# Editing a helical minibinder against a PaaI family thioesterase

This site on the PaaI family thioesterase of Parathalassolituus penaei posed a mixed chemical problem. Nonpolar side chains, spread over helix, strand and loops, lay beside positively charged arginines. A binder had to cover the greasy surface while accommodating charges that are costly to remove from water.

Target sequence: MADSPEYRHEKFLRASRFVSALPHCRVLQLTVEDVDEHGLVLRMPWQSAIVGNPATGAVHGGSLTTLMDTACGTAVVISLPGFELCPTLDLRVDYMKSAVDQRALLARARVVRIANQVVFVEAFVTREGDDEPIARCHATFMRIGAFMDGHGPATAEQNSIQTSAGGDS

Starting minibinder, 84 residues: HSDEDLDHLSIEELIEVVEELKERFLELARRGNRKAYLYAQADSQVLQMAERFLDSDDDDDKEFIHEVLRAVVANARRALAELS

Computed backbone of the complex, before any changes:
């Protein structure tokens, strides 16, 4: 069930359609490179428009941040049982090395934990063909509608009543 | 529950529902509800996604955005009910 070729293919198609629909993904030409049972790899090709330091050729930090945020958010979309568009609550990035050699970048994102109201995700970025990380992040995403297991403000309890809304431990 | 009838709405009708929900969240945000602002941002993003697929002739694209819109409406209605 969890790791069939059909399941991986369905997640890959879902991730790819989601990414293709986002305007910033078209600007950065982001594509889904791979999907496994715990996450995905998102690819950002080199283009001159993403260079932040013309003297060195270093990729702009904002493009790296967008790559990681998108990879983490897409990992959330394919990890939840139903579609939820979860806004980013927090994204903490360590920029470890400049990317100056005009290679595509790969962001590898993995969901760490799905809670009732929040999804925890981590990612790291490598240059294509190289295993050394150049950046990494930890992110949290807010689930919308996570309080709906009892309906409305009259419901006093949020944690025990089962509605099949997708509570993973 | 009203969100059970979403399967019968067209993409255009679902977009109208999302627009309406977004405006209700923006009203709550103006009154100081900070979560409502994030909910309105999520609605805005799905509307941008939907506009991308309106001109598509691909049935798989249309089914995808229909699924996304139904899910977003259902979740936004639940979130709005919690906030009221």
């Amino acid at each position: 069930m969890a790791d069939s070729p059909e399941y991986r293919h369905e997640k890959f198609l879902r991730a790819s359609r989601f990414v293709s629909a986002l305007p910033h993904c078209r600007v950065l030409q982001l594509t889904v490179e791979d999907v496994d049972e715990h996450g995905l790899v998102l690819r950002m090709p080199w283009q001159s428009a993403i260079v932040g330091n013309p003297a060195t050729g270093a990729v702009h930090g904002g493009s790296l941040t967008t790559l990681m945020d998108t990879a983490c958010g897409t990992a959330v979309v394919i990890s939840l049982p139903g579609f939820e568009l979860c806004p980013t609550l927090d994204l903490r990035v360590d920029y470890m090395k400049s990317a100056v050699d005009q290679r595509a970048l790969l962001a590898r994102a993995r969901v760490v934990r799905i809670a009732n109201q929040v999804v925890f995700v981590e990612a790291f970025v490598t240059r294509e063909g190289d295993d050394e990380p150049i950046a990494r992040c930890h992110a949290t995403f807010m689930r919308i509608g996570a309080f709906m297991d009892g309906h409305g403000p009259a419901t006093a309890e949020q944690n025990s009543i089962q509605t099949s809304a997708g509570g993973d431990s | 529950h009203s969100d059970e009838d979403l399967d019968h709405l067209s993409i255009e009708e679902l977009i109208e529902v999302v627009e309406e929900l977004k405006e209700r969240f923006l009203e709550l945000a103006r009154r100081g509800n900070r979560k409502a602002y994030l909910y309105a941002q999520a609605d805005s993003q799905v509307l941008q996604m939907a506009e991308r697929f309106l001109d598509s002739d691909d049935d798989d694209d249309k089914e995808f955005i229909h699924e996304v819109l139904r899910a977003v409406v259902a979740n936004a209605r639940r979130a709005l009910a919690e906030l009221s």

All structures and binding outcomes here were computed, and none was checked by experiment.

The starting binder used helices 3 and 4. Its L38 and Y39 lay against target M142, its M49 against target F18, A21 and L22, and its V68, A71 and V72 against target F83. Binder D60 and D61 formed salt bridges with target R17, as binder E67 did with target R14. A script chose each edit and applied it to the best design so far.

## Trial 1: R52F

R52F, in helix 3, came out ahead of the starting design in the prediction. The binder's arginine had rested against target R26, bringing like charges together. Phenylalanine stayed against R26 and also reached target S20 and A21. The binder moved, and its R78 gained a hydrogen bond to the backbone of target G145. Exchanging repulsion for nonpolar contact probably helped, and the edit was carried forward.

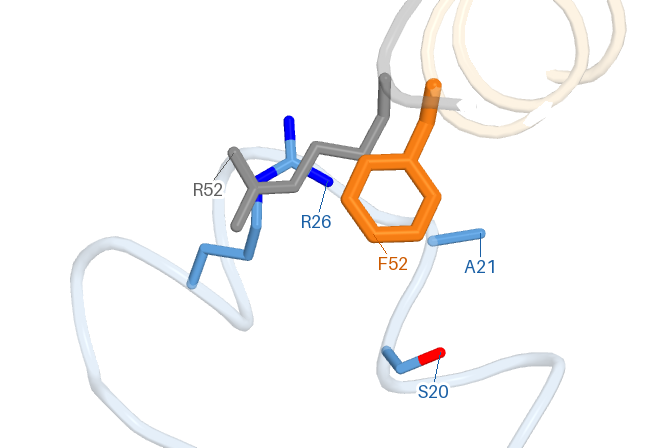
R52F, with the old side chain in gray, the new one in orange, and target S20, A21 and R26 in blue. These views use one predicted model apiece and draw its polar contacts as dashes; the discussion ignores those that don't recur across predictions.

## Trial 2: D61Q

D61Q, in helix 4, sharply reduced predicted binding. Aspartate had formed a salt bridge with target R17, whereas neutral glutamine found no lasting partner on the target. The binder also changed position, losing the hydrogen bond from its R78 to target G145. The negative charge seemed to anchor this end of the helix, so D61 stayed.

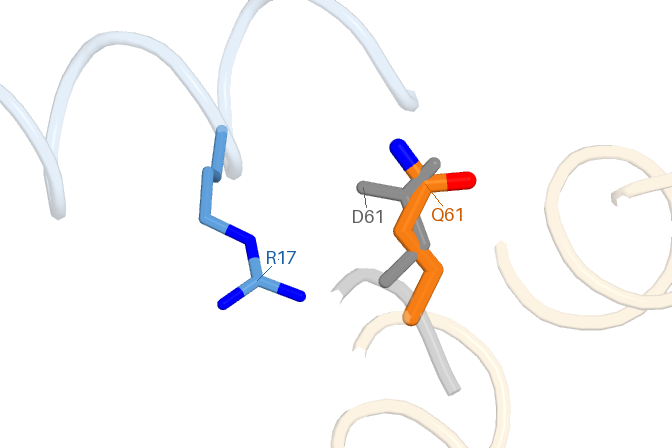
D61Q beside target R17.

## Trial 3: L6D

With L6D, in helix 1, the design was expected to be a much weaker binder. Neither residue engaged the target consistently, so direct contacts did not explain the result. The binder nevertheless resettled: its Y39 left target M142, and its A71 moved from target F83 to F147. A charge in place of leucine may have disturbed the binder's own helical packing. The edit was dropped.

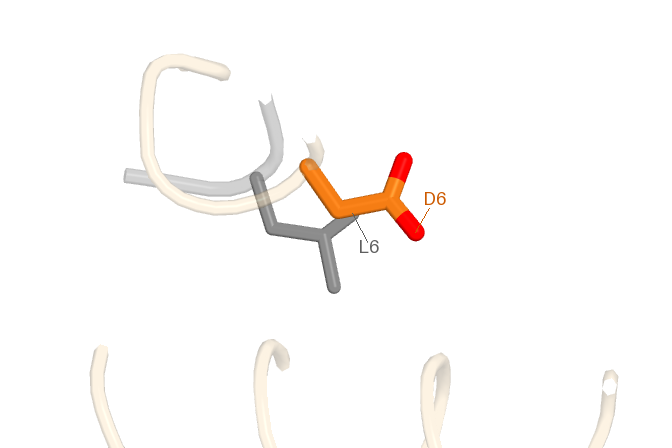
L6D, with the old binder overlaid on the new pose and no target residue near enough to draw.

## Trial 4: F64E

The predicted effect of F64E, in helix 4, was strongly negative. The ring had lain against target R17, and glutamate formed a salt bridge with that same arginine. However, the interface rearranged, separating binder Y39, M49 and A71 from target M142, L22 and F83, respectively. The new ion pair and contacts gained elsewhere apparently could not replace a broad aromatic surface, and F64 was retained.

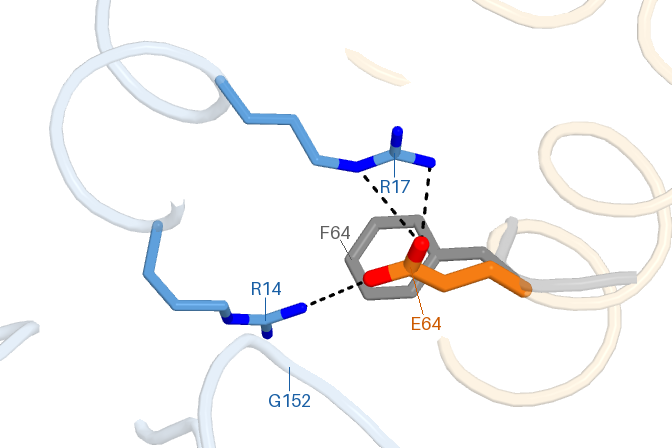
F64E with target R14, R17 and G152, the old binder superposed on the new pose.

## Trial 5: F53L

F53L, in helix 3, came out behind in the prediction. Phenylalanine had spanned target R17 and A21, while leucine reached only A21. Binder F52 also lost touch with target S20, and binder R78 lost its hydrogen bond to target G145. Leucine preserved the nonpolar character but probably lacked the ring's reach, and it was not kept.

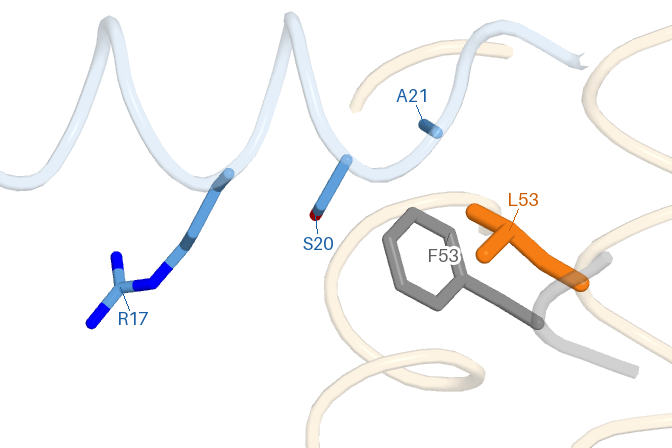
F53L near target R17, S20 and A21.

## Trial 6: F53Y

By the model, F53Y made the design less likely to bind. Tyrosine preserved the contacts with target R17 and A21 and added a hydrogen bond to the R17 backbone. Farther away, binder N75 parted from target I144, and binder R78 from target G145. Accommodating the hydroxyl may have cost more across the interface than it returned locally. The edit was set aside.

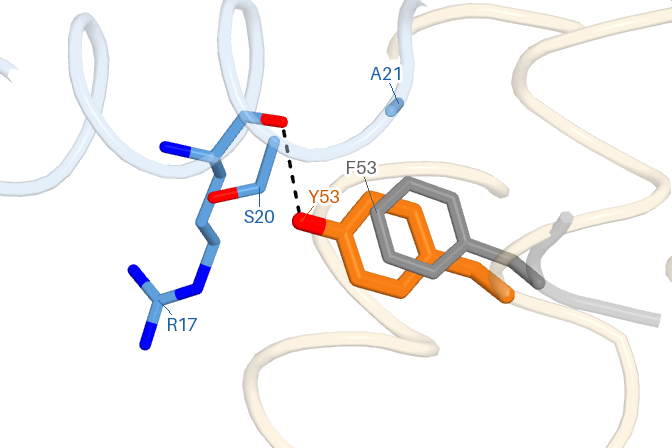
F53Y alongside target R17, S20 and A21.

## Trial 7: V72I

Predicted binding was reduced by V72I, in helix 4. Valine had touched target F83, but the larger isoleucine held no consistent target contact. In the altered arrangement, binder F64 reached target R14, while binder Y39 and N75 left target M142 and I144, respectively. The extra carbon may have fitted poorly against the target's loop, and valine remained.

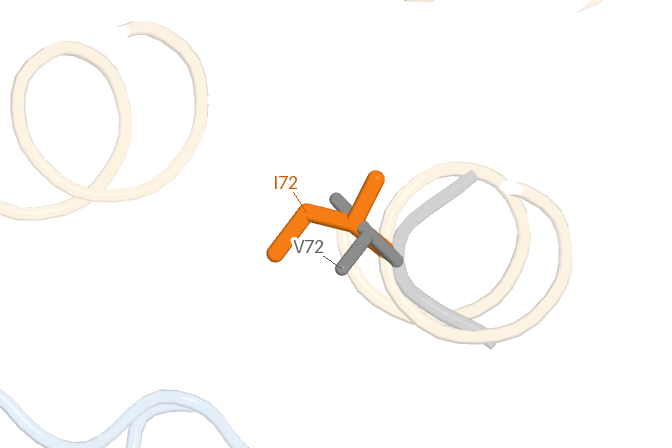
V72I, with the old binder laid over the new pose and no target residue within drawing distance.

## Trial 8: D60G

D60G, near the start of helix 4, improved predicted binding. In the best design so far, D60 only grazed target R17, its original salt bridge gone, and glycine was similarly marginal. The difference appeared in the adjoining binder loop, where D58 gained a salt bridge with R17. Greater backbone freedom, or removal of a neighbouring negative charge, may have allowed that pairing. D60G was carried forward with R52F.

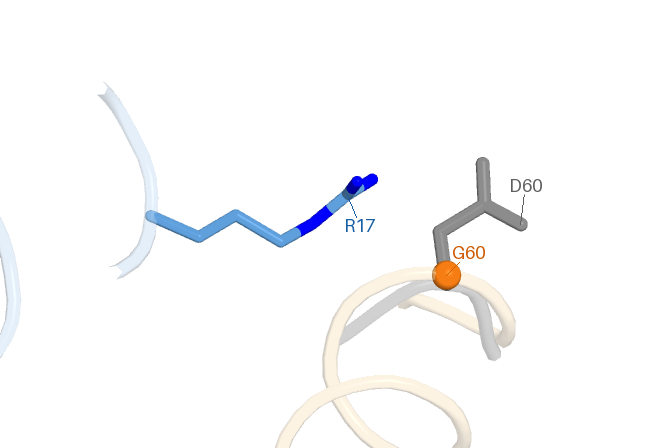
D60G and target R17, with the old binder aligned to the new pose.

## Trial 9: F53L

F53L, now tried on R52F+D60G, had a negative predicted effect. Leucine again kept target A21 and gave up target R17. As the binder moved, its F52 exchanged target S20 for P23, its E67 lost the salt bridge to target R14, and its V72 left target F83. The repeated result supported the inference that leucine was too short here, and the edit was discarded.

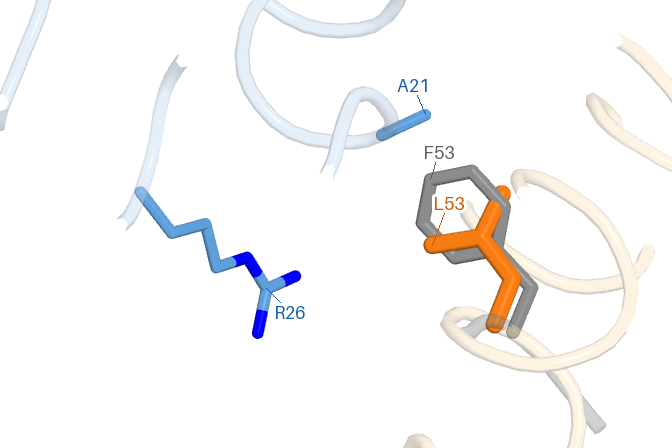
F53L with target A21 and R26, the old binder overlaid on the new pose.

## Trial 10: F53D

F53D was expected to give a weaker binder. Where the ring had covered target R17 and A21, aspartate only brushed A21 and formed no salt bridge with the arginine. The binder also repositioned, taking its F52 off target S20. Lost nonpolar coverage was the likely cause, and F53 stayed.

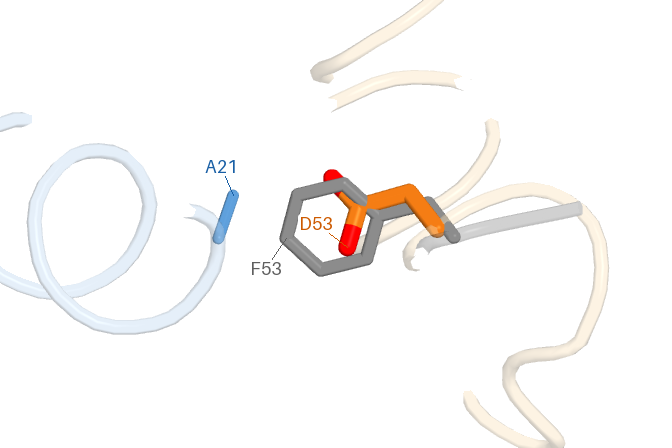
F53D near target A21, with the old binder superposed on the new pose.

## Trial 11: M49F

M49F, in helix 3, came out far behind in the prediction. Methionine had nestled among target F18, A21 and L22. With phenylalanine, the binder could not be placed reliably on the target, so no new contacts could be assigned. A rigid ring plausibly failed to fit a space that suited a slender, flexible chain. Methionine was kept.

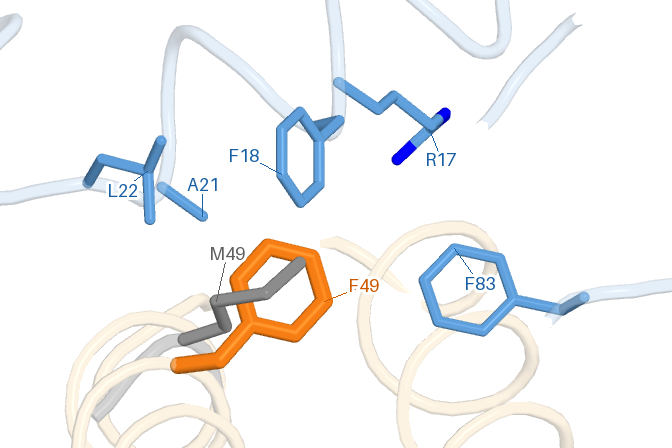
M49F among target R17, F18, A21, L22 and F83.

## Trial 12: F64M

F64M made binding much less likely, by the model. Phenylalanine had rested on target R17 and F18, whereas methionine merely skimmed R17. The binder reoriented, bringing its A71, V72 and N75 against target F147 but breaking the salt bridge between its D58 and target R17, among other losses. Together with F64E, this suggested that the position needed the ring's shape as well as its hydrophobicity. The edit was rejected.

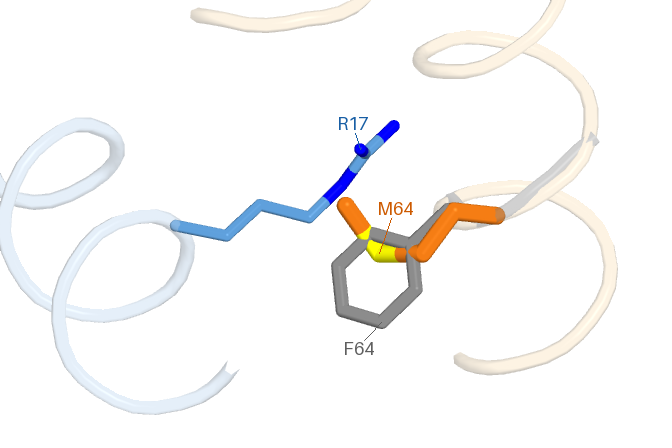
F64M beside target R17, with the old binder laid over the new pose.

## Trial 13: G60A

G60A left predicted binding essentially unchanged. Alanine, like glycine, made only glancing contact with target R17, and the other contacts held. This suggested that the benefit of D60G owed more to removing aspartate than to glycine's unusual flexibility. The best design so far retained G60.

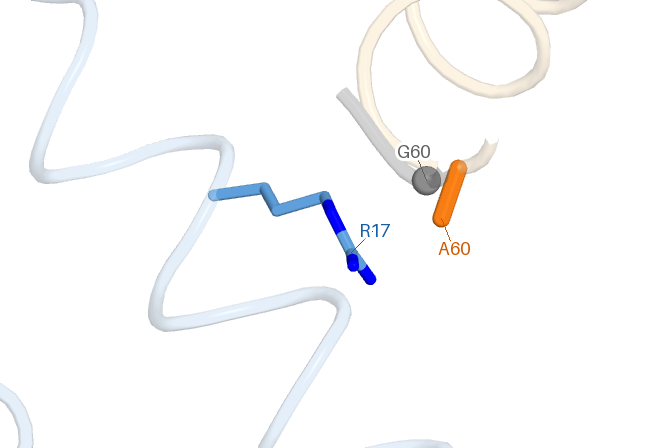
G60A next to target R17.

## Trial 14: V68A

With V68A, in helix 4, the design was expected to be a stronger binder. Alanine maintained valine's contact with target F83, which binder F64 now reached as well. Binder M49 and V72 both gained target L85, giving up target L22 and F83, respectively. The smaller side chain probably made room for the target's loop to settle against the surrounding residues. V68A joined the best design so far.

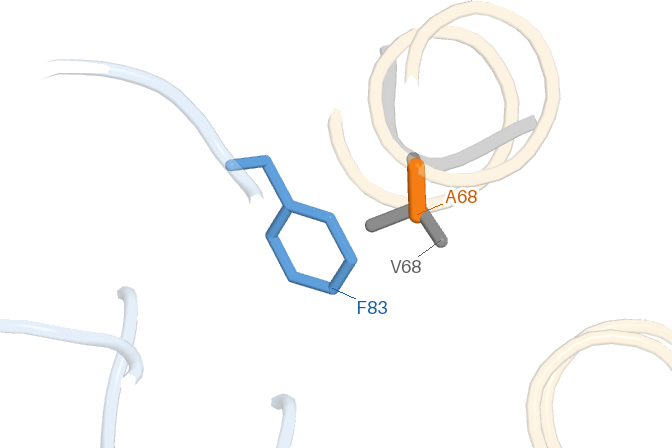
V68A against target F83.

## Trial 15: Y37R

The predicted effect of Y37R, in helix 3, was about neutral. Neither side chain had a persistent contact with the target, although binder M49 regained target L22. Position 37 likely pointed away from the interface, which would explain its tolerance of a new charge. The edit was not adopted.

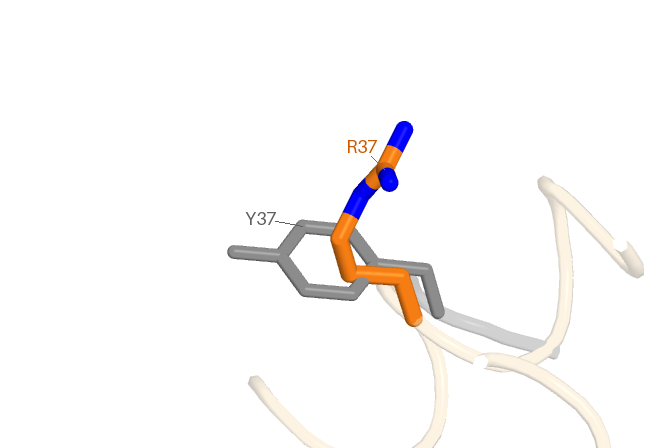
Y37R, with no target residue close enough to show.

## Trial 16: L38A

L38A, in helix 3, greatly reduced predicted binding. Alanine still met target P87 and M142, as leucine had, while binder N75 lost target I144. Those changes alone hardly explained so large a drop. A methyl group presumably buried much less surface than leucine, even with the same partners, and L38 was retained.

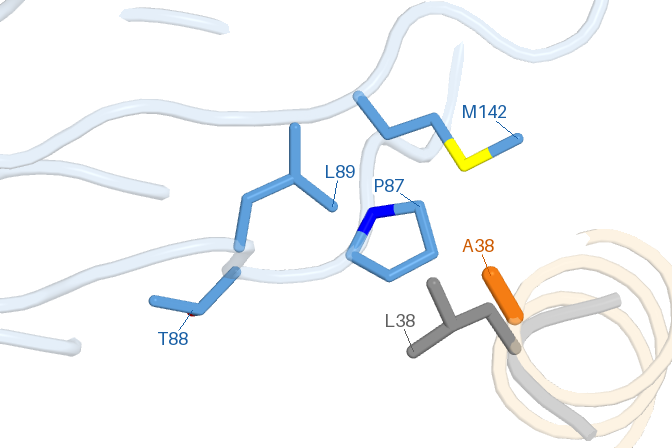
L38A with target P87, T88, L89 and M142.

## Trial 17: E82F

E82F, near the end of helix 4, came out behind in the prediction. Glutamate had leaned on target M148, and phenylalanine met target F147 instead. Binder N75 gained target G145, while binder M49 switched from target L85 to L22. These exchanges offered no clear cause, though a ring at this edge may have remained largely exposed to water. The edit was dropped.

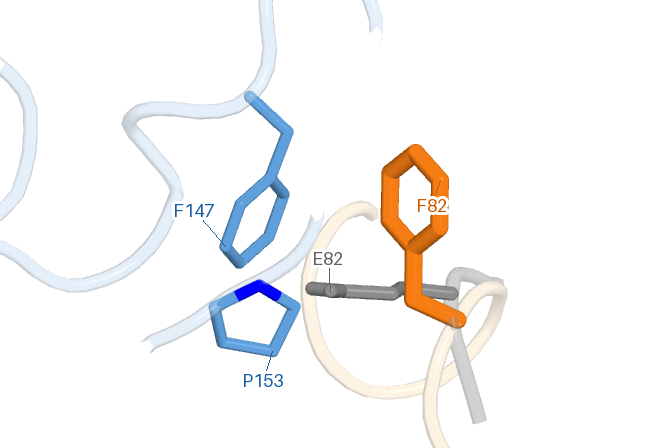
E82F with target F147 and P153, the old binder aligned to the new pose.

## The best design and what the target favored

The best design overall was R52F+D60G+V68A. It came out far ahead of the start in the prediction, and its interface was modelled with confidence.

Final sequence: HSDEDLDHLSIEELIEVVEELKERFLELARRGNRKAYLYAQADSQVLQMAEFFLDSDDDGDKEFIHEALRAVVANARRALAELS

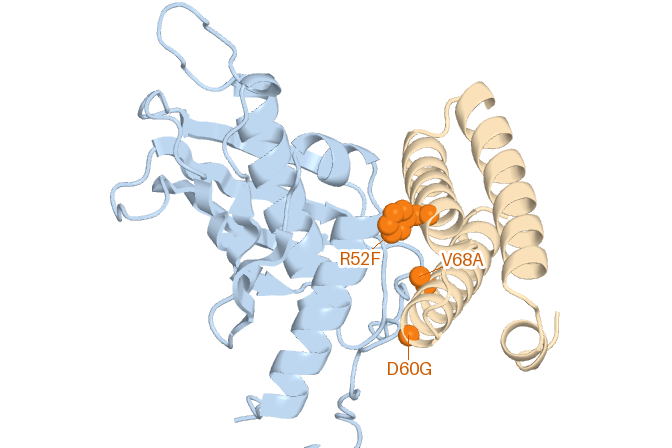
The final complex, with the target in pale blue, the binder in pale orange and the side chains that differ from the start as orange spheres.

Along binder helix 3, the predictions favored nonpolar side chains of particular shapes: leucine at 38 against target P87 and M142, flexible methionine at 49 against target F18, A21 and L85, and phenylalanines at 52 and 53 around target A21. On helix 4, they favored phenylalanine at 64, against target R17, F18 and F83, and a small alanine at 68 facing F83.

Charge was favored where it could pair. Binder D58 and D61 met target R17, and binder E67 met target R14, although only D61 was probed directly. Binder position 60 was better left small and neutral.

The predictions argued against a positive charge facing target R26, extra bulk at binder positions 49 and 72, trimming binder L38, and placing an acid at binder position 6, even away from the interface. They also favored keeping binder F53 and F64 over replacements that offered a new hydrogen bond or salt bridge.